# Fitting a nanobody to the helices of VapC

How does a binder hold a surface where oily side chains lie right beside charged ones? That was the problem posed by this site on ribonuclease VapC, from an uncultured Sulfurovum species. Its helices offer leucine, isoleucine and phenylalanine, which favor burial, among lysine and acidic groups, which need water or a polar partner.

The target sequence: MIYLDTNVLIYATLSSVDTASQQEKAIEILKELIDNDELLLSNLNLLEYTFVMNKAQEDSNKIENALELFQTFVQDETKGFNLDLMKMLNNDYAYKNSFDLYHVAFAKHNQCQKIFTFDKGFKKFIDICEIEIDIL

The starting nanobody, a VHH: QVQLVESGGGLVQAGGSLRLSCVVSGSSLAIVRWGWYRQAPGKQRELVAAIFFPGHIEYVDSVKGRFTISKDNAKKTVYLQMNSLKPEDTADYFCNLERGSRKRQDVWGQGTQVTVSS

These binding verdicts rest on how interfaces scored in predicted structures, so both structures and outcomes were computed, never measured. Numbering runs sequentially along each chain and follows no antibody scheme. Every swap was made in the binder, on the best design so far, which I'll call the parent.

## CDR1 and CDR2 against the helices

We began with A30F, after which the binder was predicted to bind far more loosely. Ala30, in CDR1, had only grazed the target's Glu68, Leu69 and Thr72. With phenylalanine there, the complex could not be placed reliably, perhaps because the ring had no room against the helix.

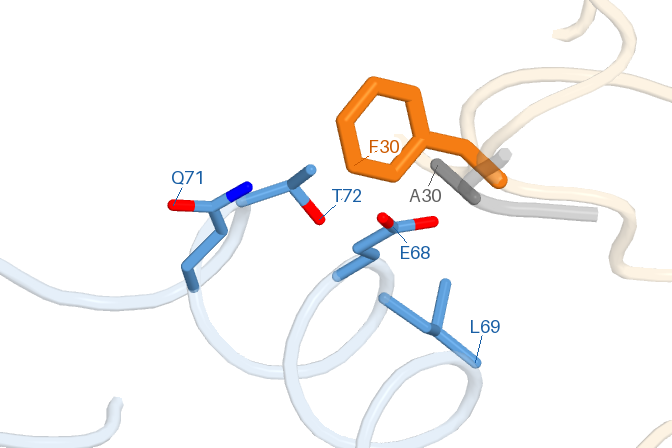
A30F beside target Glu68, Leu69 and Thr72, with the old side chain gray, the new one orange and target residues blue. Throughout, dashed lines are the polar contacts of just the one model drawn; the text goes by what most predictions agree on, which may be fewer bonds.

With F53A in place, predicted binding fell sharply. Phe53, in CDR2, had nestled among the target's Thr13, Leu30, Ala66, Leu69 and Phe70. A methyl group presumably left that largely nonpolar pocket empty, and no dependable binding mode emerged.

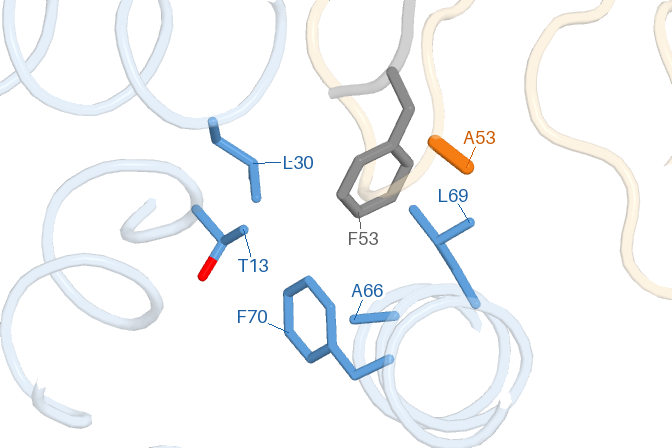
F53A among target Thr13, Leu30, Ala66, Leu69 and Phe70.

## CDR3 and the charged rim

The R102G variant was expected to bind about as well as its parent. Arg102, in CDR3, had formed a salt bridge with the target's Asp37, which glycine merely brushed. Exposed ion pairs often contribute little, since water competes for both charges. The starting design remained the parent.

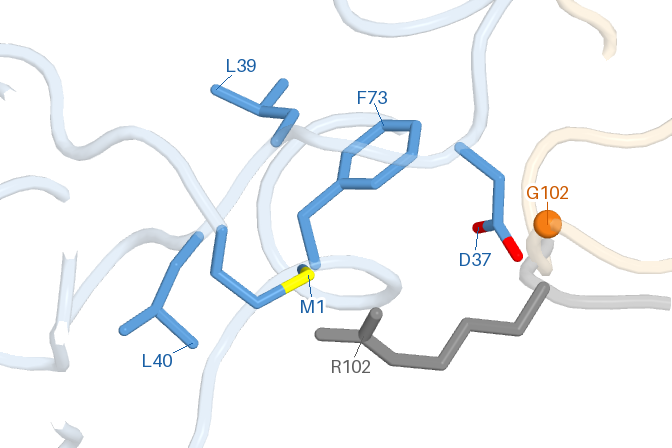
R102G near target Asp37, Leu39 and Phe73.

So how did V32G+G100Q+R102G compare? It was predicted to bind far more weakly, with no trustworthy pose. Val32 had rested on the target's Ile34, and Gly100 had skimmed its Leu69 and Thr72. Since R102G was tolerated alone, suspicion fell on lost packing at 32, added length at 100, or both.

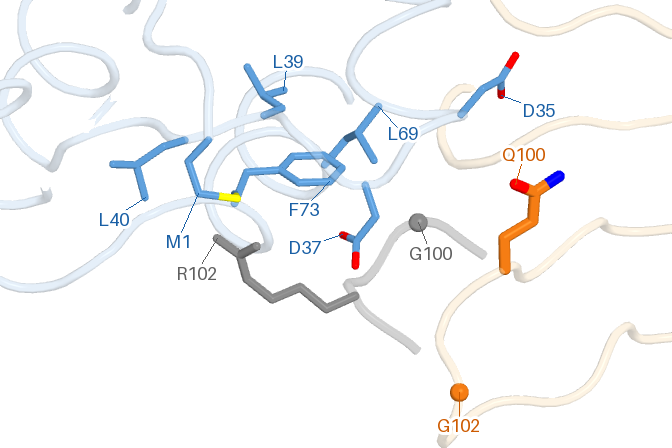
R102G and G100Q overlaid on the parent's pose, near target Asp37, Leu69 and Phe73.

## The pocket and the Lys31 flank

Next came F53L+E58D+R104Y, predicted to be much looser than the parent. Besides trading the pocket ring for leucine, it shortened Glu58, the partner of target Lys31. It also removed Arg104, which had paired with target Asp35, lain against Ile34 and hydrogen-bonded to that residue's backbone. The pose became uncertain, and no single swap could be blamed.

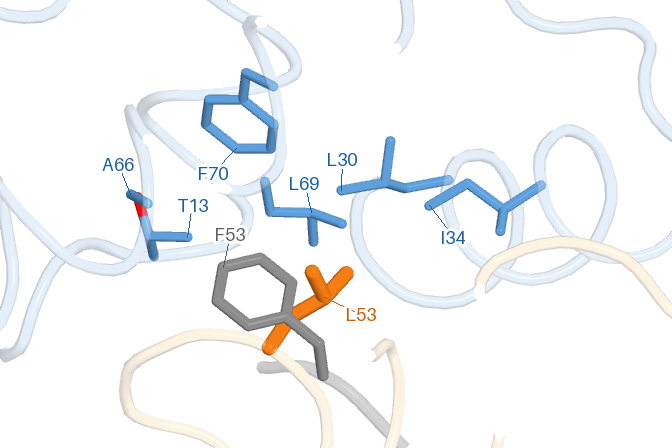
F53L among target Thr13, Leu30, Leu69 and Phe70.

The binder with A30I+F53W+R104S was expected to bind far less avidly than the parent. Isoleucine and tryptophan added bulk against the helices, while serine lacked Arg104's reach and charge. Crowding was a plausible cause, but there was no reliable structure to check.

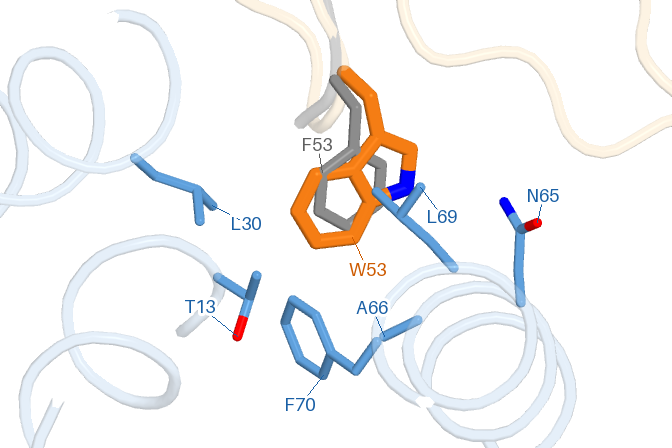
F53W among target Leu30, Asn65, Leu69 and Phe70.

After A30D+P54S+E58L, the binder was predicted to bind much more loosely, and its position was unresolved. Pro54 had leaned on the target's Thr13 and Ile27, and serine was both more polar and more flexible. Leucine could not replace Glu58's salt bridge, and Asp30 may have been repelled by target Glu68.

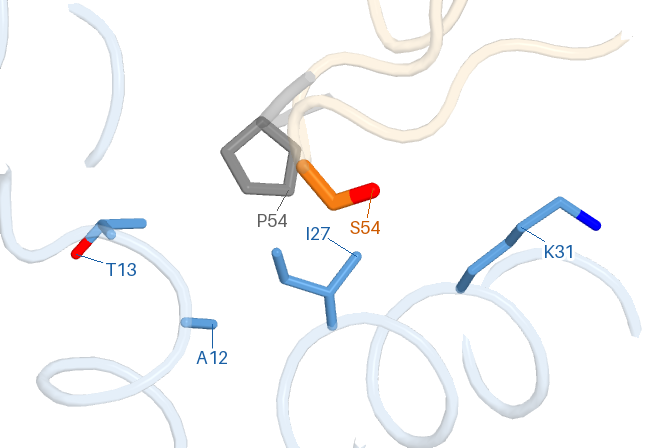
P54S superimposed on the parent's pose, near target Thr13, Ile27 and Lys31.

With F52E+E58W+R102F in place, computed binding dropped steeply. Phe52 had lain against target Lys31 while Glu58 met its charge, which suits lysine's greasy stem and ionic tip. This design altered both partners, gave up the Asp37 bridge as well, and yielded no credible pose.

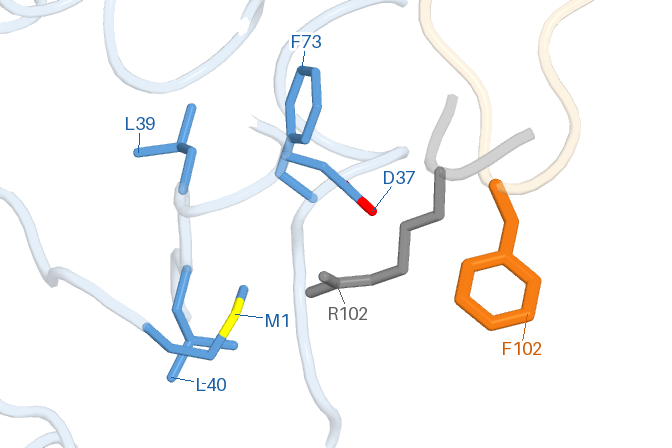
R102F laid onto the parent's pose, near target Asp37, Leu39 and Phe73.

The W34M+H56S+R102G variant was expected to bind far worse, again without a settled pose. His56 had packed against target Lys31. The binder's Trp34 had no lasting target contact, though it may have supported the loops from within. Either loss could have mattered, given that R102G alone had made little difference.

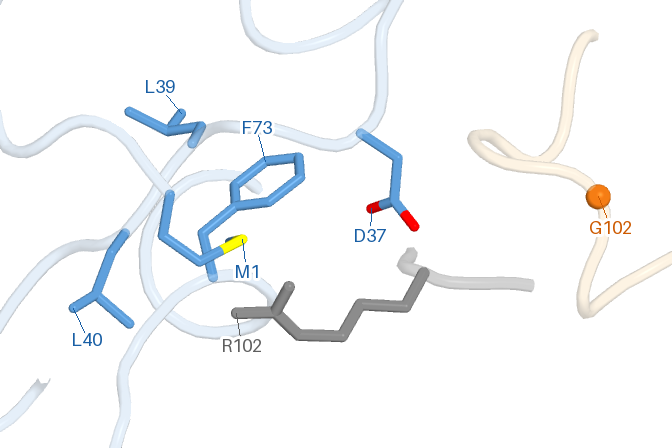
R102G overlaid on the parent's pose, near target Asp37, Leu39 and Leu40.

## The edges of the site

Set against the parent, R102T was predicted to bind about the same. The bridge to target Asp37 disappeared, and threonine made no persistent contact in its place. Again that ion pair seemed dispensable. We still had the starting design as parent.

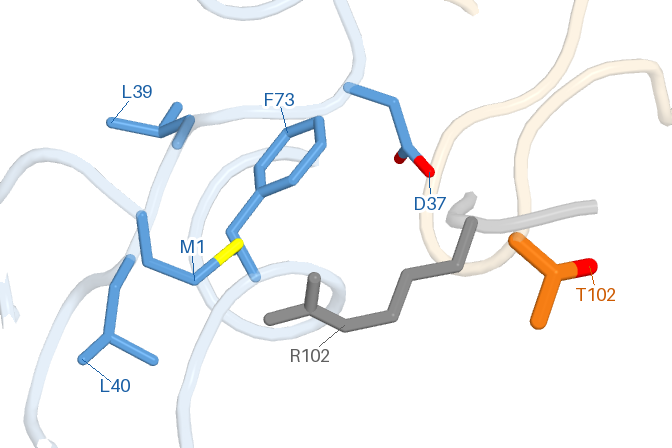
R102T near target Asp37, Leu39 and Phe73.

Then came I31V, modelled as tighter than the parent. Both isoleucine and valine at this CDR1 position only grazed target Leu69, and the binder's Arg104 actually lost its packing against target Ile34. The contacts did not explain the gain.

This design became the parent. In its model, His56 lay against target Ile27, Arg102 hydrogen-bonded to the backbone of target Leu39, and Arg33 paired with target Asp35.

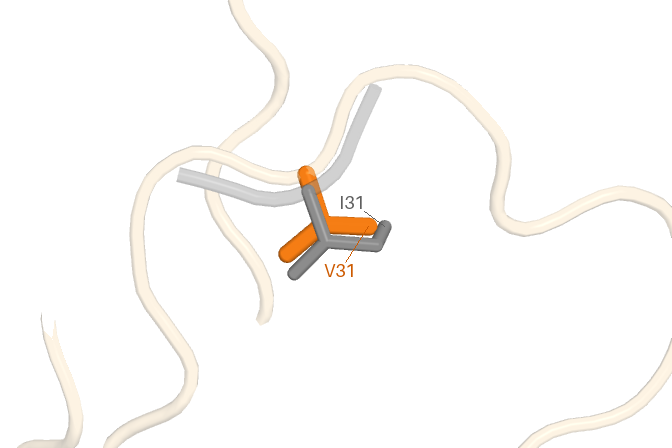
I31V, with no target residue close enough to be drawn.

## The CDR2 rings and position 102

The binder with F52Y+H56A+R102Y was expected to bind much less avidly than this parent. None of the new side chains held a steady contact, where the old ones had reached target Lys31, Ile27 and Leu39. The binder's Arg33 and Glu58 lost their salt bridges, and Leu29 left target Glu68. Meanwhile Val32 met target Leu69 and Asn73 met target Asn61, suggesting that the whole binder had shifted.

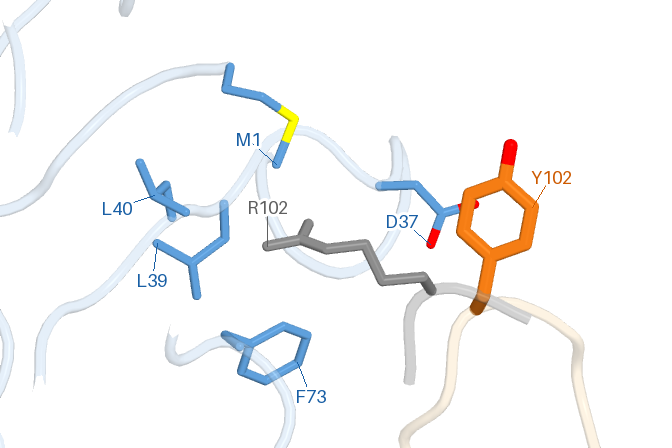
R102Y near target Asp37, Leu39 and Phe73.

After F53Y, the binder was predicted to bind more loosely. Tyrosine kept the target's Ala66, Leu69 and Phe70 but lost Thr13 and Leu30. The Arg33 salt bridge went too, although the binder's Val32, His56 and Arg104 gained packing. I inferred that a snug, oily pocket had trouble accommodating the hydroxyl.

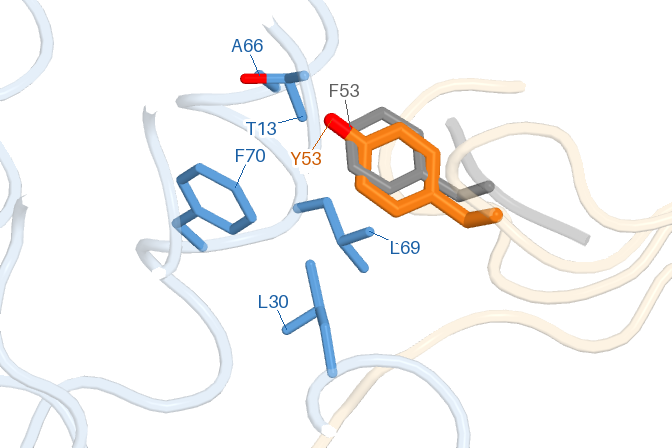
F53Y among target Thr13, Leu30, Ala66, Leu69 and Phe70.

With F52I+E58Y+R102L in place, predicted binding fell a long way, and no convincing pose remained. Both partners of target Lys31 had again been replaced, and leucine's side chain could not make Arg102's hydrogen bond. Position 102 had been forgiving, so the CDR2 swaps seemed the likelier cause.

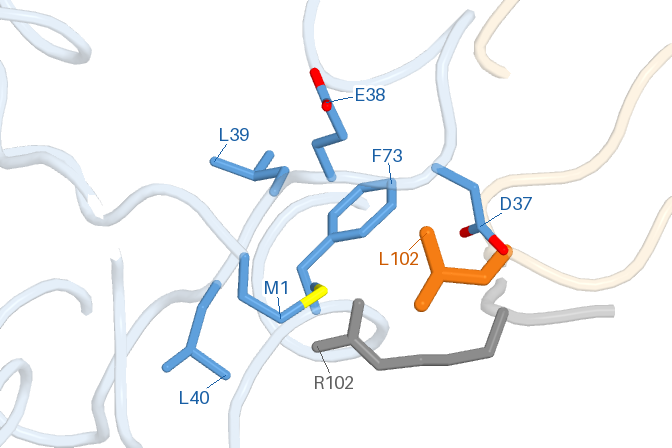
R102L superimposed on the parent's pose, near target Asp37, Leu39 and Phe73.

The R102M variant was expected to bind about equally well. Methionine exchanged the hydrogen bond to target Leu39 for nonpolar contact with target Phe73. The binder's Arg104 also moved its hydrogen bond from target Ile34 to Asp37. These looked like even trades, and the parent stayed.

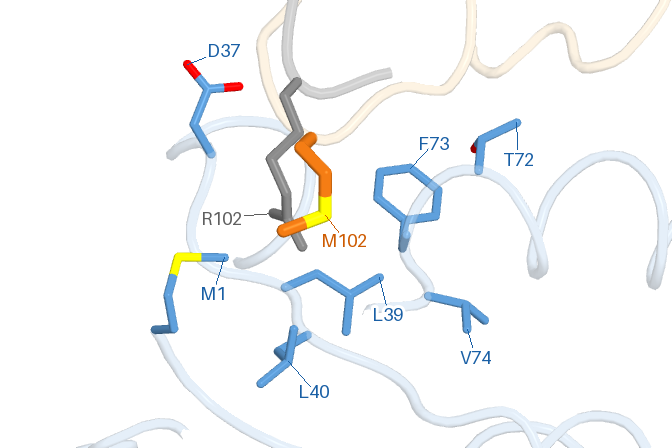
R102M near target Asp37, Leu39 and Phe73.

## CDR1 and CDR3 around Ile34 and Thr72

Compared with the parent, the S28V variant was predicted to bind more tightly. Neither serine nor valine at this CDR1 position steadily touched the target. Elsewhere, Phe52 gained packing on target Leu30, while Leu29 left target Glu68 and Arg104 lost its hydrogen bond to target Ile34. Any effect was presumably indirect, perhaps through loop shape. S28V joined I31V in the new parent.

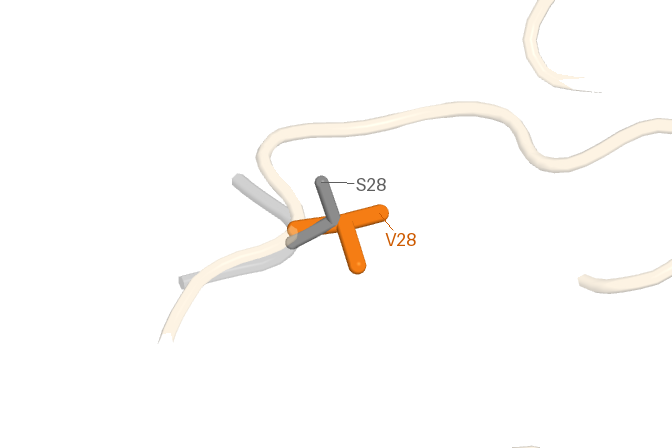
S28V, with no target residue near enough to appear.

Then came G100N, indistinguishable from the parent in computed binding. Glycine had skimmed the target's Leu69, Thr72 and Phe73, whereas asparagine hydrogen-bonded to Thr72 and packed against Phe73. The binder's Arg104 also regained target Ile34 and paired with Asp37. Burying an amide costs hydration, which may have offset the added contacts. The swap was not kept.

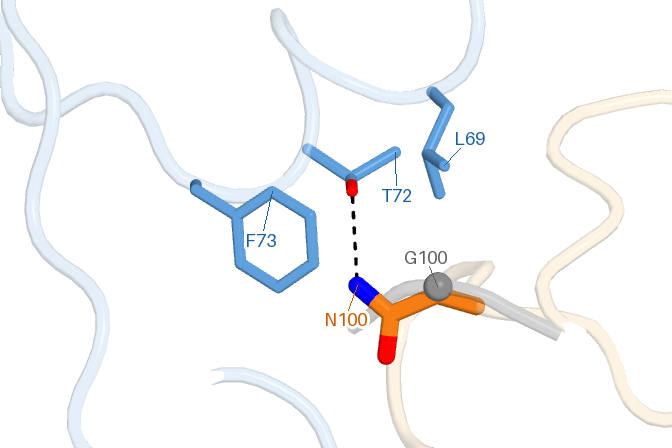
G100N beside target Leu69, Thr72 and Phe73.

The binder with L29S+V32I+G100N was expected to bind more avidly than the parent. Ser29, like leucine before it, only brushed target Glu68, and Ile32 kept valine's contact with target Ile34. Asn100 hydrogen-bonded to target Thr72 and packed against it and Phe73, while Arg104 again engaged the target's Ile34 backbone and Asp37.

Serine may have suited an exposed spot, and isoleucine may have packed more fully. Since G100N alone had been neutral, the gain seemed to need at least one of them, but neither was tested alone. All three swaps were kept.

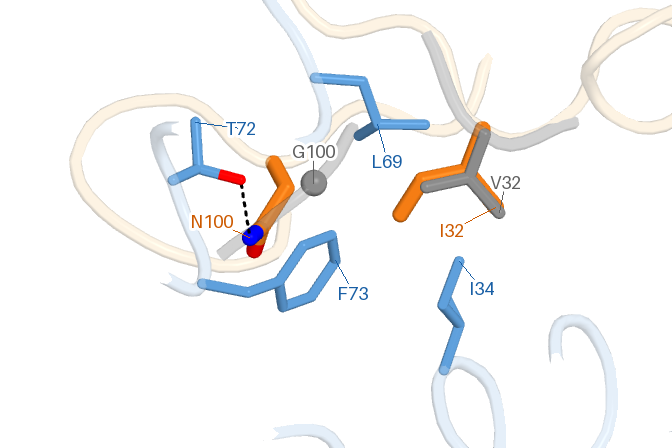
G100N and V32I beside target Ile34, Leu69, Thr72 and Phe73.

## What the target asks of a binder

The best design carried S28V+L29S+I31V+V32I+G100N. It was predicted to bind far better than the start, with moderate confidence in the modelled interface.

Its sequence: QVQLVESGGGLVQAGGSLRLSCVVSGSVSAVIRWGWYRQAPGKQRELVAAIFFPGHIEYVDSVKGRFTISKDNAKKTVYLQMNSLKPEDTADYFCNLERNSRKRQDVWGQGTQVTVSS

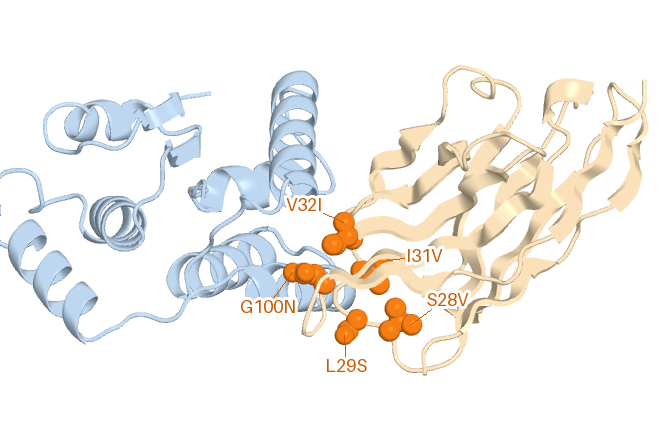
The whole final complex, with the target pale blue, the binder pale orange and side chains that differ from the start as orange spheres.

Above all, the predictions favored phenylalanine at binder position 53, filling the pocket of target Thr13, Leu30, Ala66, Leu69 and Phe70. Around it they favored keeping Phe52, Pro54 and His56 against the target's Thr13, Ile27 and Lys31, with Glu58 meeting the lysine's charge, though these were only changed in combination.

In CDR1, they favored a small Ala30 against target Leu69, a branched hydrophobe at 32 against target Ile34, and valines at 28 and 31, whose benefit seemed indirect. At the rim, the best model paired Arg33 with target Asp35 and Arg104 with target Asp37, and set Asn100 against target Thr72. Position 102 accepted glycine, threonine or methionine. The binder's Glu98 remained close to target Asp35, a possible repulsion that went untested.

What the predictions argued against was shrinking the ring at 53 or adding a hydroxyl to it, putting a bulky ring at 30, and replacing several of the CDR2 contacts at once.